Biochemist: A strand histidine, with hydrophobic residues for neighbours, stands out at this site. The target is a FAS1-like dehydratase domain-containing protein from Bacillales, and the binder is a nanobody.

The target sequence is: MNSVRHRILMTAEWISDYAQSIEAPVQTTNGNLIAPSTMPIIFWQAFDIPWLSKGEPLLHGSQRFSYQAPITAGMTLDCELALTSKVQKDGRQGKLTFYTHTLVCKCEDELIVTAETVLIRVGDDHDEKMHNG

The starting binder is: EVQLVESGGGLVQPGRSLTLSCAASGFTGNILSVGWYRQAPGKQRELVAAIAGGRTLYADSVKGRFTISRDNAKNSIYLQMNSLRPEDTALYYCAAFGSKPFELYWGQGTQVTVSS

Modelled complex:
């Protein structure tokens, strides 16, 4: 299975900076800042993902979030990013490869958020080491 | 410092044309993939057109009417929209992937409204 794990500390500063960058209002619960719901998108930066080639031209296909609890400042998230599906389709516009990744983030063994991201590669120039996943 | 700025949206009558522009700045390397996406009220954001791996990709609903192009010297991405229909009404977003893994950026969007 292609998966990587990383522990991510949610600081108030990082939450504020992200919220400001997307022009979202900063919200709180019990005095702790709440991360905007799209923030897990940037958690990808914490991972080294060996099954994807560096510099590979990819498109964003879709993004879905499922929250069990809000992400708040002070949490340490234990995150796992996994490639859960790789589907290749031939079309009139050439080959398309759909990579579905699932990111699962837990705090103290409690599920906080699951994110599903579909990335699309156009063309058939693929690294042979990663051809079959 | 990475910024994508869309422009060229507006109100137009059905059958007319618009050109959207997206100016990209702040990347430390080459932009590898670019795309235009749109989101109508009450609908999910959908891919409209993209350039990746030297190839272009269009949604079936716009094929033959829209053309995506890219000026690498200006770091600009364009969407020529011809024969506009009311169903093309949406907030149009530019998106770009940089040379670093998972370097994905979005613009704030430009509104296109097609109405008599």
């Amino acid at each position: 299975m292609n998966s990587v794990r990383h522990r991510i500390l949610m600081t108030a500063e990082w939450i504020s900076d992200y919220a400001q960058s997307i022009e979202a209002p900063v919200q709180t619960t019990n005095g702790n800042l709440i991360a905007p719901s799209t923030m897990p998108i940037i958690f990808w930066q914490a991972f080294d993902i060996p099954w994807l080639s560096k510099g590979e031209p990819l498109l964003h296909g879709s993004q879905r979030f499922s929250y069990q609890a809000p992400i708040t400042a002070g949490m340490t998230l234990d995150c796992e990013l996994a490639l859960t599906s790789k589907v290749q389709k031939d079309g009139r516009q050439g080959k398309l490869t759909f990579y579905t990744h699932t990111l699962v983030c837990k705090c103290e063994d409690e599920l906080i958020v699951t994110a599903e991201t579909v990335l699309i590669r156009v063309g058939d120039d693929h690294d042979e080491k990663m051809h079959n996943g | 410092e990475v910024q994508l700025v869309e422009s060229g949206g507006g109100l137009v009558q059905p059958g007319r044309s618009l050109t959207l522009s997206c100016a990209a700045s702040g990347f430390t390397g080459n932009i590898l993939s670019v795309g235009w996406y749109r989101q109508a009220p009450g609908k999910q954001r959908e891919l409209v057109a993209a350039i990746a791996g030297g190839r272009t990709l269009y949604a079936d609903s716009v094929k033959g009417r829209f053309t995506i192009s890219r000026d690498n010297a200006k770091n600009s991405i364009y969407l020529q929209m011809n024969s506009l229909r009311p169903e093309d009404t949406a907030l149009y977003y530019c998106a770009a992937f940089g040379s670093k893994p998972f370097e994905l950026y979005w613009g704030q969007g430009t509104q296109v409204t097609v109405s008599s």

How do they meet?

Structural biologist: That histidine is the target's His60, numbering sequentially along each chain rather than by an antibody scheme. Binder Tyr37, Leu104 and Trp106 gather around it. CDR2 covers target Leu59, Leu96 and Val122, while Phe102 in CDR3 reaches target Trp44. All the structures and outcomes here come from a structural model, so they are plausible predictions without experimental confirmation.

Biochemist: Following L32Q/S99A, how does binding compare with the start?

Structural biologist: It is predicted to be better. In CDR1, Gln32 keeps leucine's contact with target Gly55 but gives up target Pro57. In CDR3, Ser99 only grazes that glycine, whereas Ala99 forms a backbone-to-backbone hydrogen bond with it. Binder Pro101 also gains target Leu52. A methyl group cannot make that bond, so the loop may be settling differently, though neither mutation can take sole credit. This becomes the parent sequence.

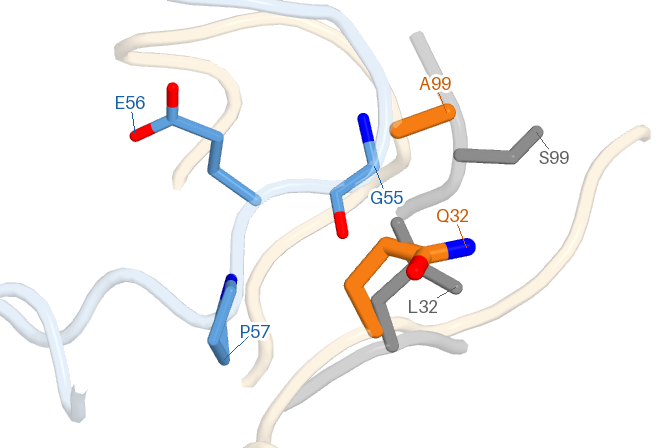
L32Q/S99A beside target Gly55, Glu56 and Pro57, with old side chains gray, new ones orange and target residues blue. Throughout, dashed lines are the polar contacts of just the one model drawn; the text follows the consensus of the predictions, so the two can differ.

Biochemist: Judge the G54S/L57Y candidate: does binding drop?

Structural biologist: Yes, predicted binding drops. Both mutations lie in CDR2, where position 54 has no lasting contact before or after. Binder Leu57 touches target Gln93, Leu96 and Val122, but tyrosine keeps only Leu96. The binder shifts and loses the hydrogen bond from its Ala99, perhaps to accommodate the larger ring in this sequence. The parent stays.

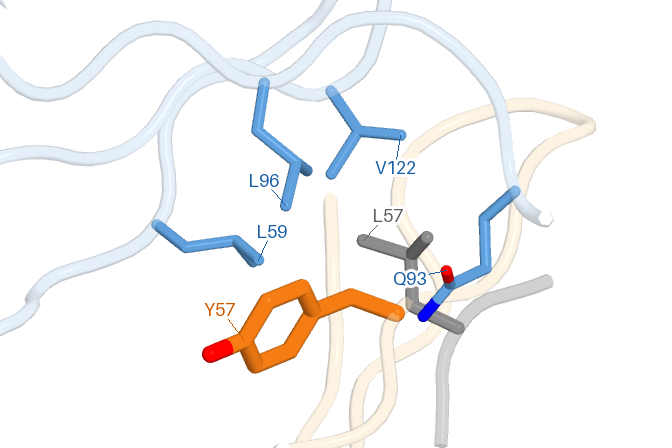
L57Y with target Leu59, Gln93, Leu96 and Val122.

Biochemist: How's binding affected by G29S/L57Y?

Structural biologist: Very negatively, in the prediction. Gly29 in CDR1 has no stable target contact, and the binder's Leu57 is again replaced beside target Leu96 and Val122. The candidate cannot be placed reliably, so I can't say what either new side chain touches.

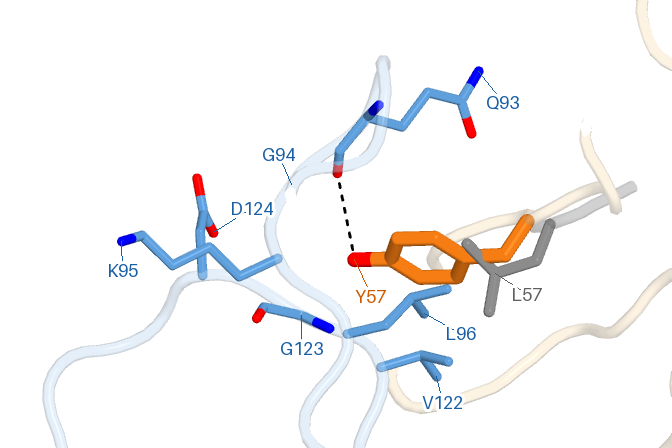
L57Y near target Gln93, Leu96 and Val122.

Biochemist: Does G53A/P101A enhance affinity, reduce it or leave it alone?

Structural biologist: It greatly reduces predicted affinity. In the parent, Gly53 of CDR2 brushes target Pro57, and Pro101 of CDR3 rests against target Leu52. No dependable arrangement emerges with the alanines. Glycine permits unusual backbone angles and proline restricts them, so either replacement could disturb a loop.

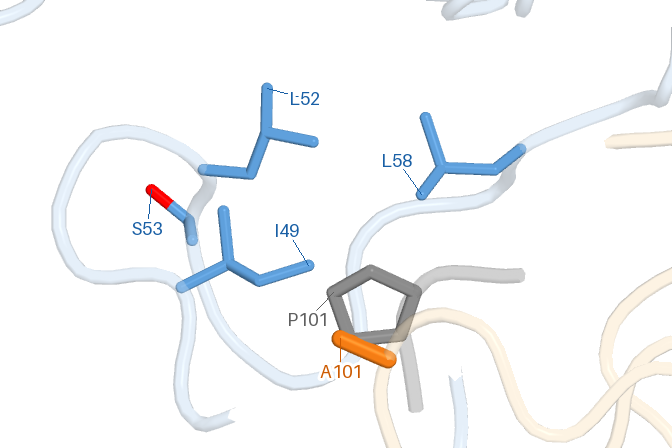
P101A with target Ile49, Leu52, Ser53 and Leu58.

Biochemist: How does G53K/R55W/F97Y compare with the parent sequence?

Structural biologist: It is expected to bind far worse. The parent's Arg55 lies against target Val122, and its Phe97, in CDR3, covers target Leu58, Leu59 and His60. The mutations add bulk to CDR2 and a hydroxyl to a ring with largely nonpolar partners. Either could be costly, but there is no trustworthy pose to distinguish them.

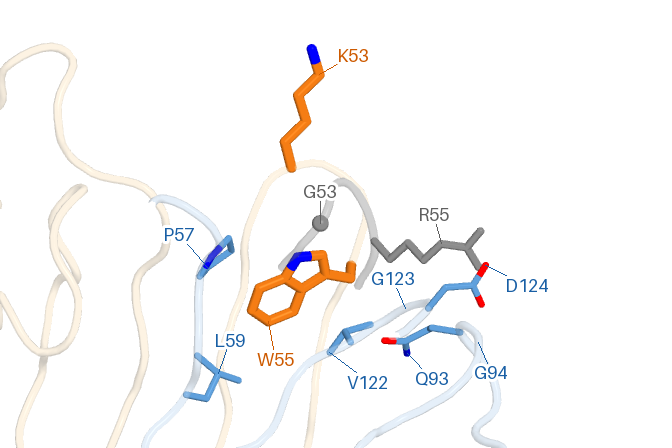
R55W and G53K with target Pro57, Leu59, Gln93 and Val122.

Biochemist: Take G29S/G54S/L57Y: does binding drop?

Structural biologist: No, predicted binding climbs sharply. The binder shifts, and its Tyr57 keeps target Leu96 while trading Gln93 and Val122 for Leu59 and Ile120, a hydrophobic patch suited to an aromatic ring. Binder Gln32 gains target Glu56, and framework Leu47 gains target Leu59. Binder Ala99 loses its hydrogen bond but now meets target Leu58.

Biochemist: What do the serines contribute?

Structural biologist: Neither holds a steady contact, yet tyrosine fares worse with either alone and far better with both. The contacts don't explain that; I infer a joint effect on loop shape. All three mutations enter the parent sequence.

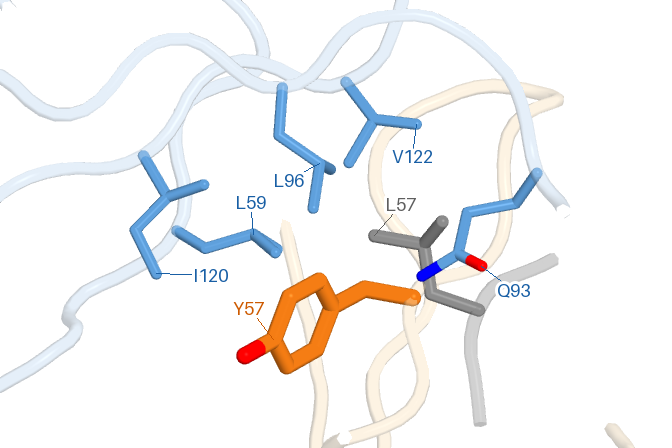
L57Y among target Leu59, Gln93, Leu96, Ile120 and Val122.

Biochemist: What does I51M/T56L do to binding?

Structural biologist: It weakens modelled binding severely. These CDR2 positions remain peripheral, with 51 skimming target Leu59 and 56 skimming target Gln93 and Val122. The losses lie in CDR1: Gln32 leaves target Gly55 and Glu56, and Ser33 loses its hydrogen bond to the backbone of target Leu58. Both original residues are beta-branched and may support the binding surface indirectly.

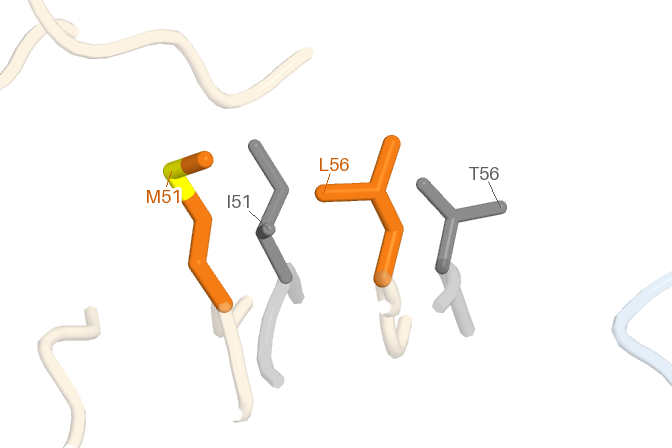
T56L and I51M, with no target residue near enough to draw.

Biochemist: How would you categorise Y57V/F102W?

Structural biologist: As affinity-reducing, by prediction. Binder Val57 touches target Leu96 and Val122 but lacks tyrosine's reach to Leu59 and Ile120. The parent's Phe102 sits against target Ile41, Trp44 and Thr117, with its backbone hydrogen-bonded to Gln45. Tryptophan instead meets target Ile42, Trp44 and Gln45 without that bond. The pose shifts and those same CDR1 contacts disappear. Either change in size could be responsible.

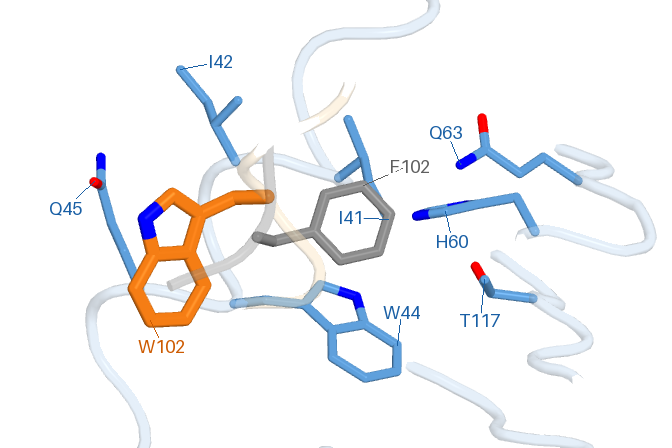
F102W with target Ile41, Ile42, Trp44, Gln45 and Thr117.

Biochemist: Following R55H/Y58T, how does the candidate compare with its parent?

Structural biologist: Its computed binding is far worse. Binder His55 still meets target Val122, as arginine does. Binder Tyr58, however, hydrogen-bonds through its backbone to target Gln93, which threonine hardly reaches. The binder's Gln32 and Ala99 lose their contacts too. Threonine has the same backbone groups, so the lost bond probably reflects altered positioning of CDR2.

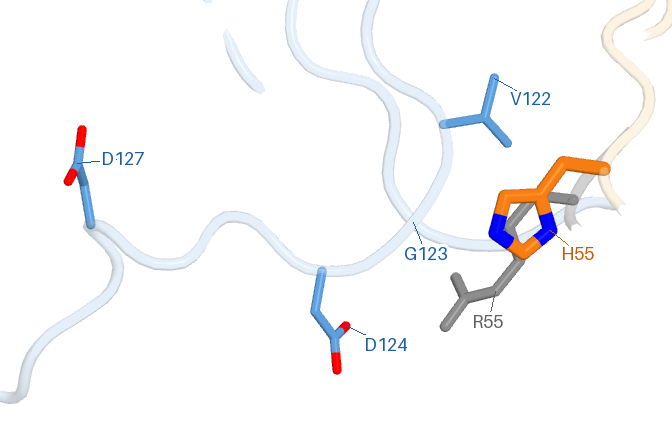
R55H beside target Val122, Gly123, Asp124 and Asp127.

Biochemist: Judge A50T/R55K: does binding fall?

Structural biologist: Yes, it is predicted to fall steeply. Binder Thr50 retains alanine's contact with target Leu59, and Lys55 stays on target Val122, adding a hydrogen bond to its backbone. Further bonds form to target His60 and Gln93. But binder Leu47 and Ala52 come off target Leu59, and binder Gln32 leaves target Glu56. Hydrogen bonds must compete with water, and these may not repay the lost hydrophobic cover.

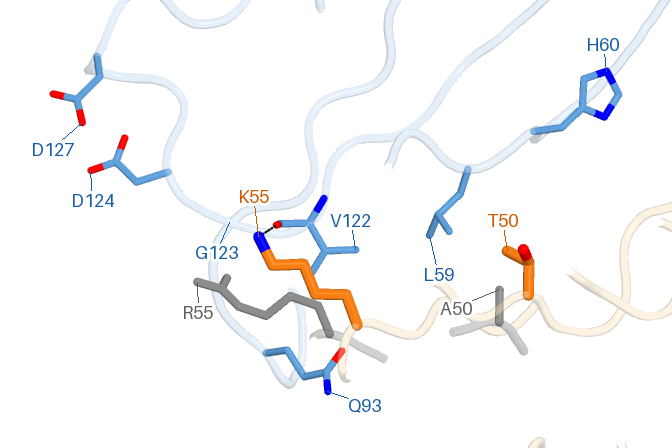
R55K and A50T with target Leu59, His60, Gln93 and Val122.

Biochemist: How's binding affected by Q32L/S54G?

Structural biologist: The expected effect is strongly negative. Both mutations restore starting residues, removing the glutamine against target Gly55 and Glu56 and a serine with no regular partner. No convincing pose results. That fits the idea that binder Tyr57 depends on both serines, although losing the polar glutamine could also matter.

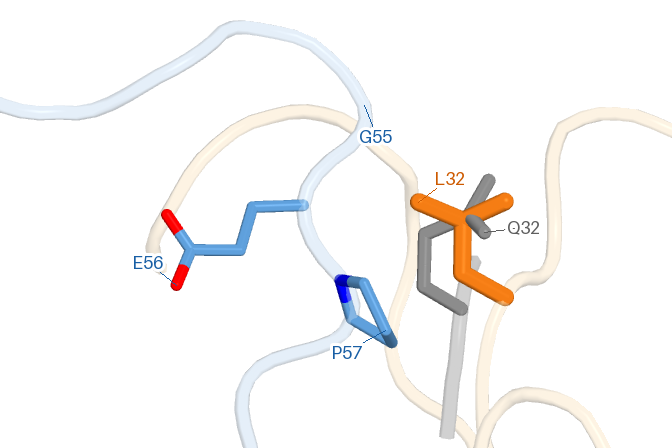
Q32L next to target Gly55, Glu56 and Pro57.

Biochemist: Is S33R/A52V/Y57W affinity-enhancing, reducing or neutral?

Structural biologist: Strongly reducing, as modelled. Binder Arg33 bonds to the backbone of target Leu58, as serine does, but the pose is different. Binder Val52 keeps target Pro57 and loses Leu59, while Trp57 leaves tyrosine's hydrophobic patch for target Gly55 and Glu56. Every side chain grows, suggesting too much bulk for the parent's arrangement.

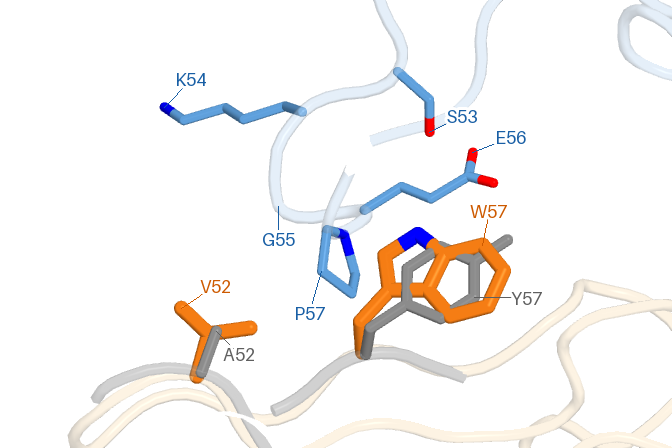
Y57W and A52V near target Ser53 through Pro57, with the old binder laid onto the new pose.

Biochemist: Where does R55T/F97K stand against the parent sequence?

Structural biologist: Far below it in predicted binding. Threonine shortens the side chain that meets target Val122, and lysine replaces the ring covering target Leu58, Leu59, His60 and Leu119. Burying a charge among leucines is usually costly, but that is an inference, since the candidate's placement is uncertain.

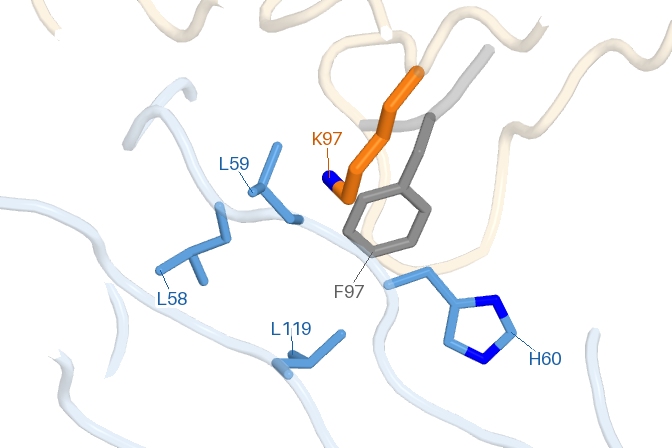
F97K with target Leu58, Leu59, His60 and Leu119.

Biochemist: And with Q32Y/T56I/L104T, does binding drop?

Structural biologist: Yes, a large drop is predicted. Tyrosine adds bulk where binder Gln32 meets target Gly55 and Glu56, and isoleucine removes a hydroxyl at the margin of the interface. In CDR3, threonine offers less nonpolar surface than Leu104 presents to target His60. Without a reliable complex, the cause stays unresolved.

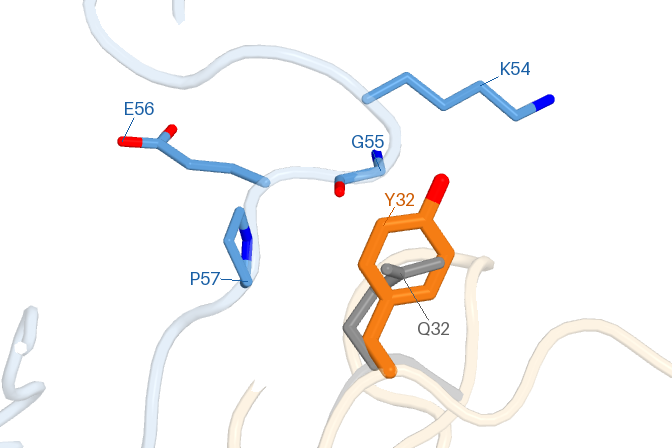
Q32Y near target Lys54 through Pro57, with the variant laid onto the parent's pose.

Biochemist: How does binding respond to I51W/F102G?

Structural biologist: Very poorly, according to the prediction. Binder Trp51 only grazes target Leu59, like isoleucine. Binder Gly102 has no ring to lay against target Trp44 and Thr117, and merely brushes Ile41, Ile42 and Gln45. The binder shifts, bringing its Pro101 onto target Ile41 but losing the contacts of its Gln32 and Ser33. The missing ring is a plausible cause, though bulk at position 51 may contribute.

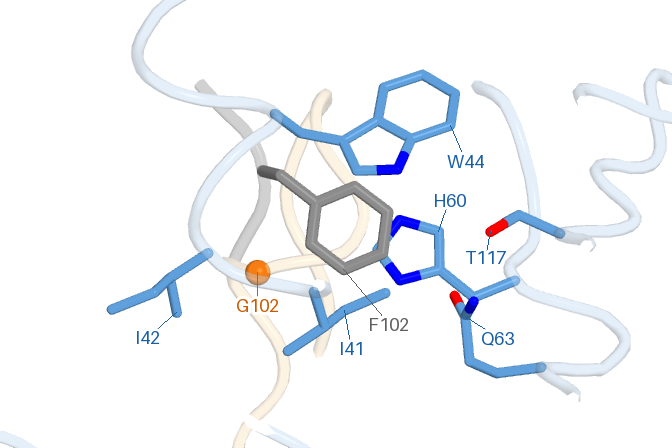
F102G with target Ile41, Ile42, Trp44 and Thr117.

Biochemist: Which candidate is best overall?

Structural biologist: The one carrying G29S/L32Q/G54S/L57Y/S99A. It is predicted to bind far better than the start, with moderate confidence in its interface.

Its sequence is: EVQLVESGGGLVQPGRSLTLSCAASGFTSNIQSVGWYRQAPGKQRELVAAIAGSRTYYADSVKGRFTISRDNAKNSIYLQMNSLRPEDTALYYCAAFGAKPFELYWGQGTQVTVSS

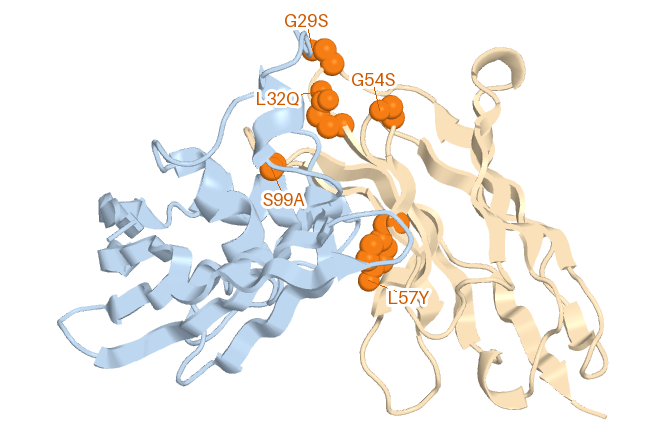
The whole final complex, with the target pale blue, the binder pale orange and side chains that differ from the start as orange spheres.

Biochemist: So what does this target want from a binder?

Structural biologist: The predictions favor aromatic rings on its hydrophobic patches: binder Tyr57 on target Leu59, Leu96 and Ile120, binder Phe97 across target Leu58 to His60, and binder Phe102 beside target Trp44. The tyrosine pays off only when accompanied by both Ser29 and Ser54.

They also favor keeping the binder's small Ala50 and Ala52 over target Leu59, its Leu104 on target His60, and its polar Gln32 together with Ala99. Binder Ser33, Tyr37 and Lys100 supply hydrogen bonds to the target's backbone, while binder Arg55 and Tyr58 meet target Val122 and Gln93, respectively.

They disfavor candidates that crowd CDR2, replace its Gly53, put a charge at binder position 97 or resize Phe102. Those mutations all come in combinations, so each warning is tentative. The broader preference is for CDR1 contacts and hydrophobic cover held together, even over an arrangement with additional hydrogen bonds.